Student: The target is a DUF465 domain-containing protein from Alphaproteobacteria: MGLNGIVERLDKYQKRVASGRAEKIKPHHIQKAIEKLTAKEVELVAELAGVTKPSKRLRFEEKISMIQKQVERAKWLAQQI

The starting antibody Fv is: VH: EVQLQESGPSLVKPSQTLSLTCSVTGDSITSDSWSWIRKFPGNKLEYMGYIDDLGPPLYHPSLKSRISITRDTSKNQYYLQLNSVTTEDTATYYCASSNGDVWGAGTTVTVSS VL: DIVLTQSPATLSVTPGDSVSLSCRASQSVSLLLHWYQQKSHESPRLLIKYAAILESGIPSRFSGSGSGTDFTLSINSVETEDFGMYFCQQSAGITDTFGGGTKLEIK

Predicted structure:
């Protein structure tokens, strides 16, 4: 499952929590999402060190920021189940 | 250049609510993620919680029954409320970007009768 | 919570010495370990992110290493401006946590 698929899954999970259906969320799925997101986060931060073009640097920084926000959403979800 | 500044009372009585404001300049609070951290006497740091533009606030489990983090995008501010304080809540409170690259100067809050 | 144990608690050195500060995690944090410096009456300053990546504007005498549970911050040839507190922080667990700190002081 790619990053977009993980984000969509987390979005569905957040909606389930909001509607009181958290019991349908398996903790293992959230933990795997955190692992995949944090692995991608570390990869992009390491790659950013070699990026010199400003427009590419900005795009990397925006992607890293979005991944960091998704990790925090996943951590919040883990606390709800 | 992004700058953060905490503001609020320096003295709060036990059982009252501690309310702090973080004022952000140089960027919109919706473009980043923000945290509250406190430093106790004795140099112990505690991560209190997190807020961004996507989801509900995230709180340290030991605080979640009495903490609230909110924001006001029109004022470019985010807030900490800590209910039912005791002397153990005496600390220097910092607002910071969640990745830790920008911090406010900190505000010392004493909880005392 | 993931407990970060920093050692030593205090490190007394002369400028020019090289030092290593330890941070041990109670469970793996992968590379999600970050180092901060805090001098008296100042806010924390990020030095190293993701175990080994130097933050922009930080002198190259600072370096970090490790992964999983054992991490090291190294300062090659300590300068007078380096004295103060050093904290590690992890961002891998459900709740971020900080180590208890190491005080770097002049001998």
């Amino acid at each position: 499952m790619g990053l977009n698929g993980i984000v969509e899954r987390l979005d569905k999970y957040q909606k389930r929590v909001a509607s009181g259906r958290a019991e349908k969320i398996k903790p293992h799925h959230i933990q795997k999402a955190i692992e995949k997101l944090t692995a991608k986060e570390v990869e992009l931060v390491a790659e950013l060190a070699g990026v010199t073009k400003p427009s590419k640097r900005l795009r990397f920084e925006e992607k890293i920021s979005m991944i960091q926000k998704q990790v925090e959403r996943a951590k919040w979800l883990a606390q709800q189940i | 250049e992004v700058q953060l500044q905490e503001s609020g009372p320096s003295l709060v009585k036990p059982s009252q609510t501690l309310s702090l404001t973080c004022s952000v300049t140089g960027d919109s609070i919706t473009s980043d993620s923000w945290s509250w951290i406190r430093k106790f006497p004795g140099n112990k740091l505690e991560y209190m919680g997190y807020i961004d533009d996507l989801g509900p606030p995230l709180y340290h489990p030991s605080l979640k029954s009495r903490i609230s983090i909110t924001r006001d995008t029109s004022k470019n501010q985010y807030y900490l409320q800590l209910n039912s304080v005791t002397t153990e809540d005496t600390a220097t409170y910092y607002c910071a970007s969640s990745n830790g690259d920008v911090w406010g100067a900190g505000t010392t809050v004493t909880v005392s009768s | 919570d993931i407990v970060l144990t920093q050692s030593p608690a205090t490190l007394s050195v002369t400028p020019g010495d090289s030092v290593s500060l330890s941070c041990r995690a109670s469970q793996s944090v992968s590379l999600l370990l970050h180092w901060y410096q805090q001098k008296s009456h100042e806010s924390p300053r990020l030095l190293i992110k993701y175990a080994a990546i130097l933050e922009s504007g930080i002198p190259s005498r600072f370096s970090g290493s490790g992964s999983g549970t054992d991490f090291t911050l190294s300062i090659n040839s300590v300068e007078t401006e380096d004295f103060g507190m050093y904290f590690c922080q992890q961002s891998a667990g459900i709740t971020d946590t900080f180590g208890g700190g190491t005080k770097l002081e002049i001998k």

Tutor: Every structure and effect we discuss is a computed prediction rather than a measurement.

Student: Numbering each chain sequentially, what does heavy D52E with light L31R do?

Tutor: It is predicted to destabilize the complex severely. Originally, heavy Asp52 rests against target Lys69, and light Leu31 against target Val42. The variant has no reliable pose, so neither substitution can be singled out.

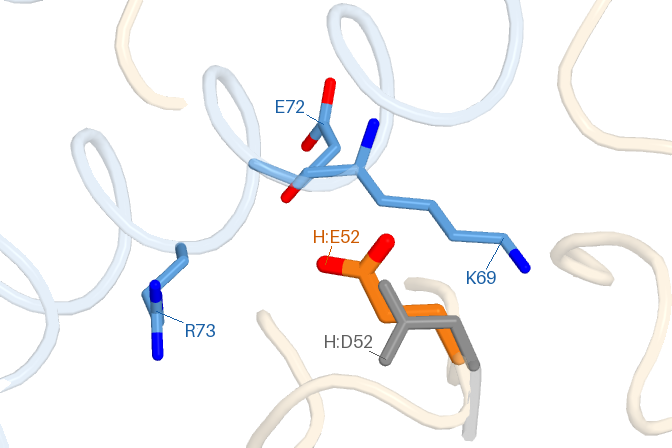
Heavy D52E on the earlier pose near target Lys69, Glu72 and Arg73, with the old side chain gray, the new orange and target residues blue. Each close-up shows one of several predicted models, with close polar atoms joined by dashes; the text follows the consensus of the predictions, so the two can differ.

Student: And heavy Y50F/D52N with light L32D?

Tutor: Binding is predicted to be greatly impaired, with no dependable pose. Heavy Tyr50 normally meets target Glu72, while light Leu32 covers target Thr38 and Val42. Aspartate may be poorly suited there, close to target Glu41.

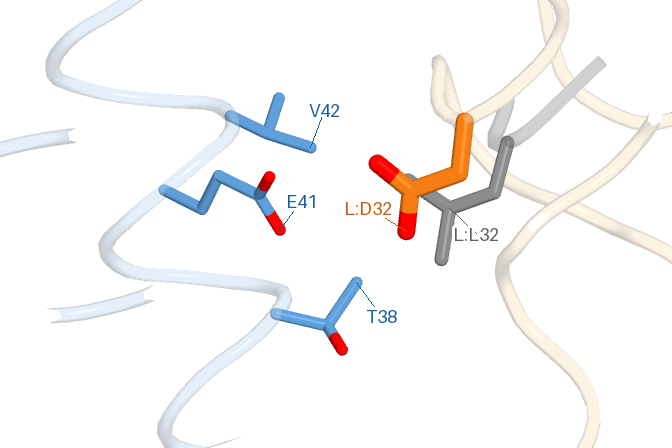
Light L32D beside target Thr38, Glu41 and Val42.

Student: What about heavy L58P with light L31E/Y50F?

Tutor: These are predicted to be very damaging, leaving the pose uncertain. Heavy Leu58 had packed against target Lys75 and Trp76, and light Tyr50 had hydrogen-bonded to target Glu41 and Gln68. Phenylalanine cannot make those bonds, but losing either leucine could matter instead.

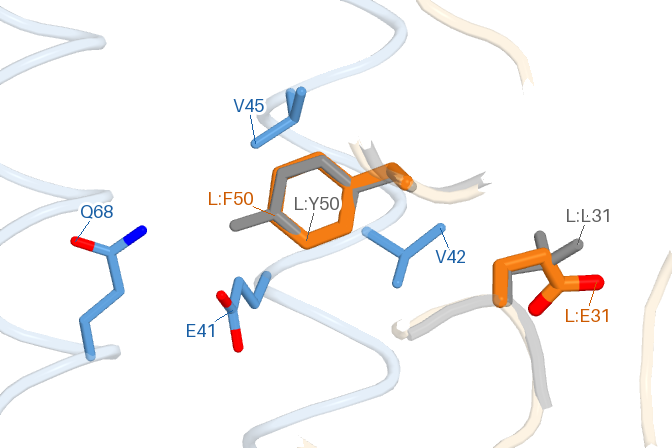
Light L31E/Y50F on the earlier pose, with target Glu41, Val42, Val45 and Gln68.

Student: Light L32F/Y50L?

Tutor: The pair is predicted to diminish binding sharply, and no trustworthy pose emerges. Both positions stay hydrophobic, so perhaps shape matters along the target helix carrying Thr38, Val42 and Val45.

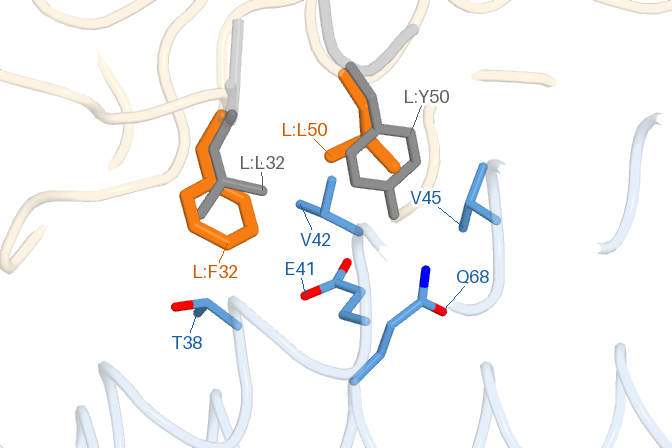
Light L32F/Y50L on the earlier pose, facing target Thr38, Glu41, Val42, Val45 and Gln68.

Student: How does heavy L54Q with light I94Q fare?

Tutor: It is predicted to destabilize the complex greatly, without a clear pose. Heavy Leu54 had touched target Met66 and Lys69, and light Ile94 target Lys75 and Gln79. Glutamine may cover their nonpolar portions less well.

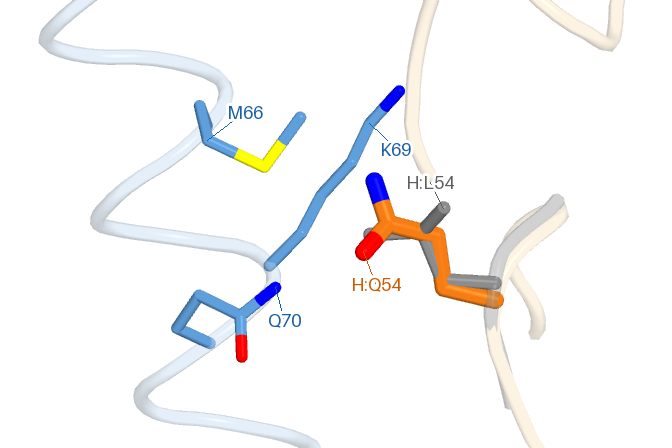
Heavy L54Q on the earlier pose, near target Met66, Lys69 and Gln70.

Student: And light L32N/A92Y/I94L?

Tutor: That is predicted to impair binding, and the antibody sits differently. Light Asn32 hydrogen-bonds to target Asp11, away from Thr38 and Val42. Light Tyr92 grazes target Gln14 and light Leu94 meets target Ser19, whereas both predecessors faced target Lys75.

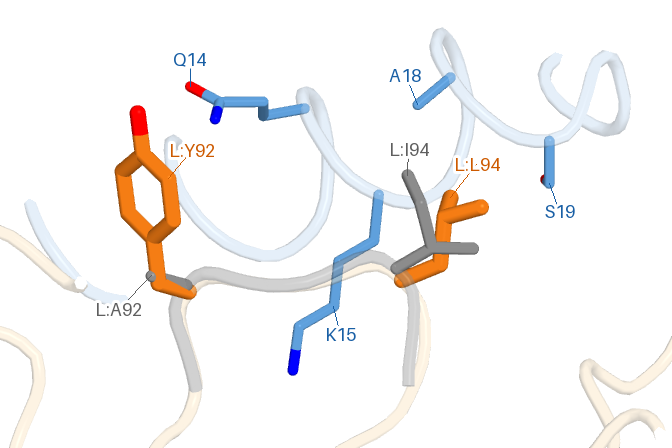
Light A92Y/I94L near target Gln14, Lys15, Ala18 and Ser19, with the old binder laid onto the new pose.

Student: What happens with heavy L54M and light I53N?

Tutor: They are predicted to be highly damaging, with no convincing pose. Methionine is a mild replacement, and light Ile53 only brushed target Val45, so the old contacts hardly explain this.

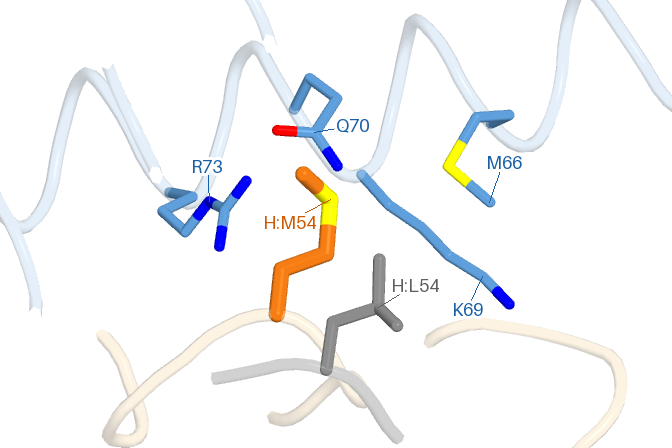
Heavy L54M on the earlier pose, among target Met66, Lys69, Gln70 and Arg73.

Student: Heavy D52N with light D96Y?

Tutor: This is predicted to improve binding and becomes the running best. Heavy Asn52 keeps the contact with target Lys69 and hydrogen-bonds to target Glu72, as heavy Ser33 now does. Light Asp96 had a salt bridge to target Lys75 but lay near Glu72; tyrosine only skims both. Removing negative charge around Glu72 plausibly outweighs the lost bridge. D52N also appeared in a losing variant, so its own share is unclear.

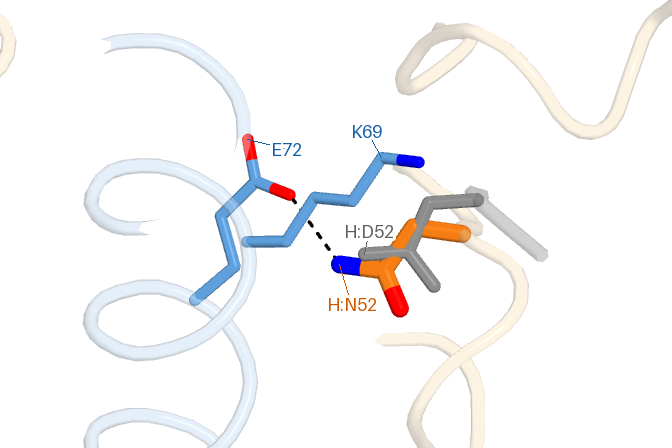
Heavy D52N beside target Lys69 and Glu72.

Student: From there, heavy L54Y with light G93R/I94F?

Tutor: Binding is predicted to be much diminished. Heavy Tyr54 lies against target Gln14 and Arg73 instead of Lys69 and Gln70. Light Arg93 loses glycine's backbone hydrogen bond to target Lys75, which light Phe94 scarcely reaches. The bulkier residues may unseat these loops.

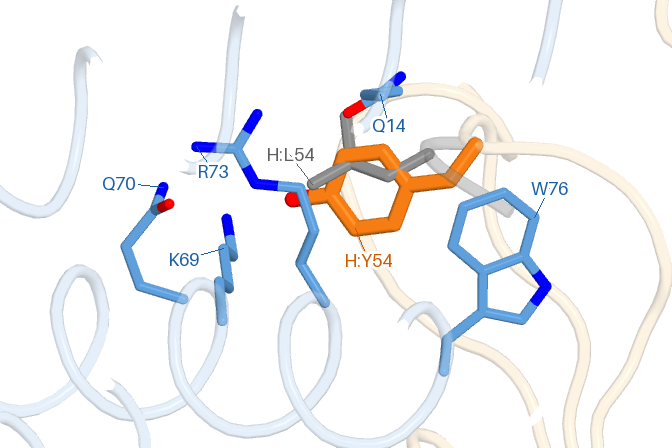
Heavy L54Y with target Gln14, Lys69, Gln70, Arg73 and Trp76, the old binder laid onto the new pose.

Student: And heavy N52L with light L31G?

Tutor: The variant is predicted to destabilize the complex. Heavy Leu52 touches target Glu72 but cannot replace asparagine's hydrogen bond, and light Gly31 has no side chain to cover target Val42. Either loss could contribute.

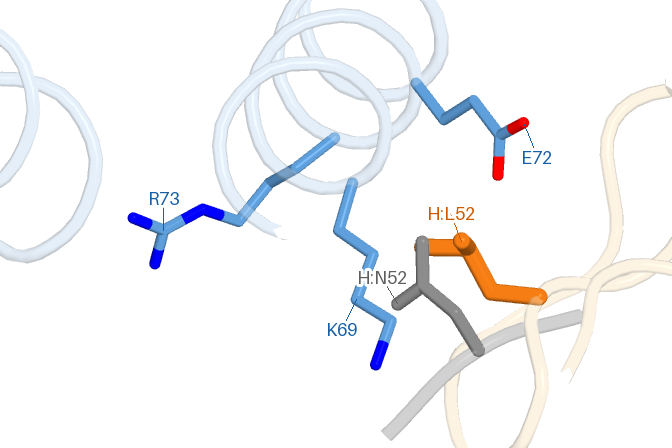
Heavy N52L near target Lys69, Glu72 and Arg73.

Student: What about heavy Y50D/P56H?

Tutor: They are predicted to be tolerated, with little change, so the running best stands. Heavy His56 meets target Trp76 as proline did. Heavy Asp50 puts negative charge beside target Glu72, which loses its bond to heavy Ser33 but gains one from light Tyr96, perhaps compensating.

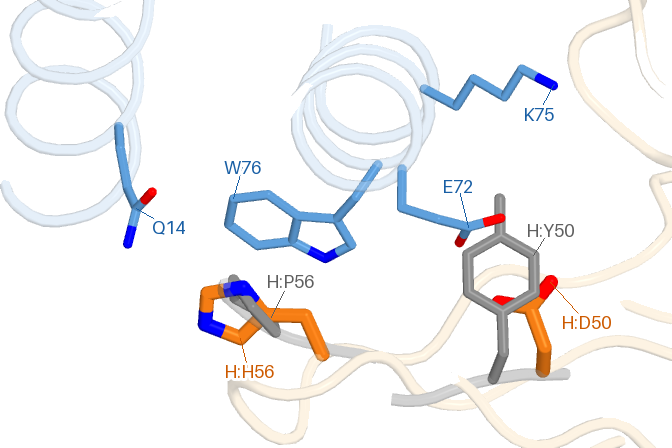
Heavy Y50D/P56H with target Gln14, Glu72, Lys75 and Trp76.

Student: Heavy D32N/P56L?

Tutor: This pair is predicted to boost binding, giving a new running best. Heavy Asn32 gives up a faint contact with target Lys69, and heavy Leu56 stays against target Trp76. Light Leu32 gains packing with target Glu41, yet heavy Asn52 loses its bond to target Glu72. These contacts leave the gain largely unexplained.

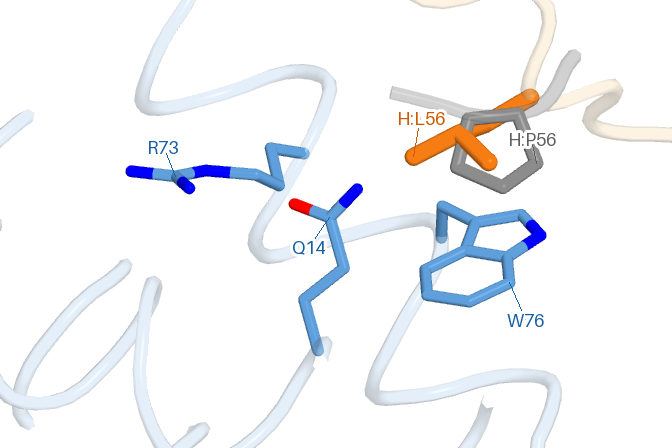
Heavy P56L near target Gln14, Arg73 and Trp76.

Student: And light Y50F/L54V?

Tutor: Binding is predicted to be essentially unchanged, and the running best stays. Light Phe50 loses the hydrogen bonds to target Glu41 and Gln68 but still covers target Val45 and Ile64. Light Val54, like leucine, just grazes target Arg57. The hydroxyl seems dispensable here.

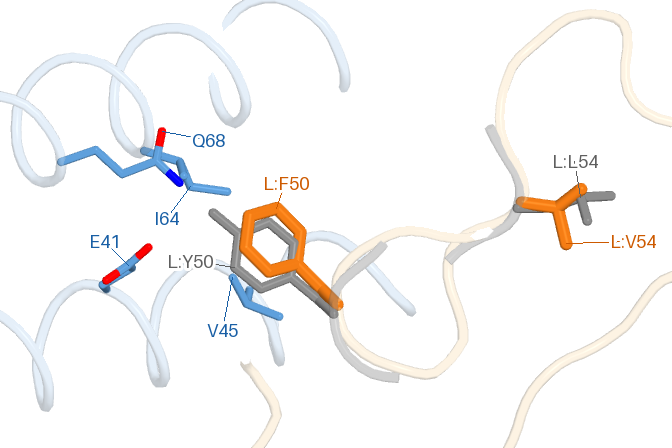
Light Y50F/L54V with target Glu41, Val45, Ile64 and Gln68.

Student: How about heavy N52R with light T95S?

Tutor: That is predicted to impair binding severely. Heavy Arg52 forms a salt bridge with target Glu72, which asparagine was only brushing, and light Ser95 loses a slight contact with target Gln79. The contacts give no clear cause, though arginine near target Lys69 and Arg73 might bring crowding or repulsion.

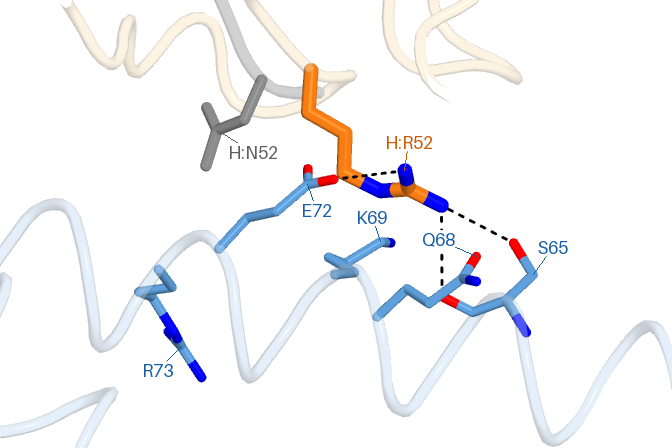
Heavy N52R among target Ser65, Gln68, Lys69, Glu72 and Arg73.

Student: And heavy L56N with light S30L/A52S?

Tutor: These are predicted to be advantageous and are kept. Light Leu30 packs against target Val42, which serine hardly reached, while light Leu32 lets go of it. Heavy Asn56 still meets target Trp76, and light Ser52 makes no lasting contact. Heavy Asp53 moves away from target Glu72 and pairs with target Arg73. Better hydrophobic cover and charge pairing may both help.

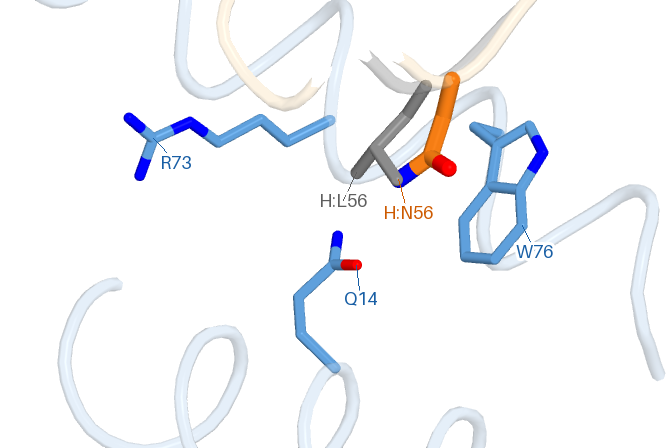
Heavy L56N near target Gln14, Arg73 and Trp76.

Student: Which design is best overall?

Tutor: That last variant, predicted to bind far better than the start. It carries heavy D32N/D52N/P56N and light S30L/A52S/D96Y: VH: EVQLQESGPSLVKPSQTLSLTCSVTGDSITSNSWSWIRKFPGNKLEYMGYINDLGNPLYHPSLKSRISITRDTSKNQYYLQLNSVTTEDTATYYCASSNGDVWGAGTTVTVSS VL: DIVLTQSPATLSVTPGDSVSLSCRASQSVLLLLHWYQQKSHESPRLLIKYASILESGIPSRFSGSGSGTDFTLSINSVETEDFGMYFCQQSAGITYTFGGGTKLEIK

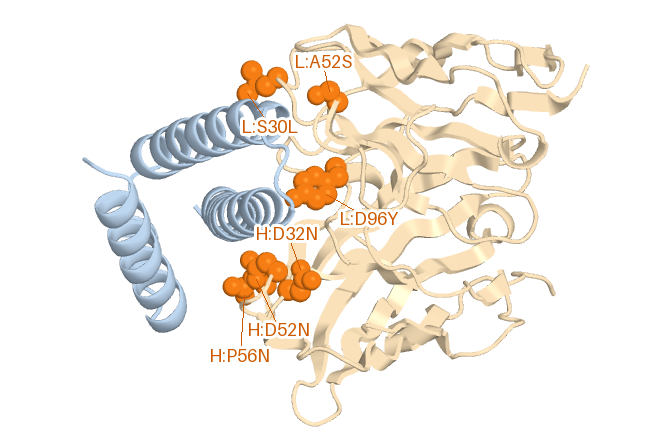
The final complex, target pale blue and binder pale orange, with side chains that differ from the start as orange spheres.

Student: So what does this target want?

Tutor: The predictions favor hydrophobic cover for the helical patch around target Val42, Val45, Leu48 and Ile64: leucines at light 30 to 32, an aromatic ring at light 50 and isoleucine at light 53.

Around target Glu72, they favor neutral hydrogen-bonding groups such as heavy Ser33 and light Tyr96, with asparagine at heavy 52 and heavy Asp53 pairing with target Arg73. Target Lys75 takes backbone hydrogen bonds from light 91 to 93, flanked by light Ile94 and heavy Leu58. Heavy 56, against target Trp76, accepts varied side chains.

They argue against glutamate, leucine or arginine at heavy 52, and against replacing heavy Leu54 or light Leu31, Leu32 or Ile94. Every such variant lost ground, although each carried other substitutions too.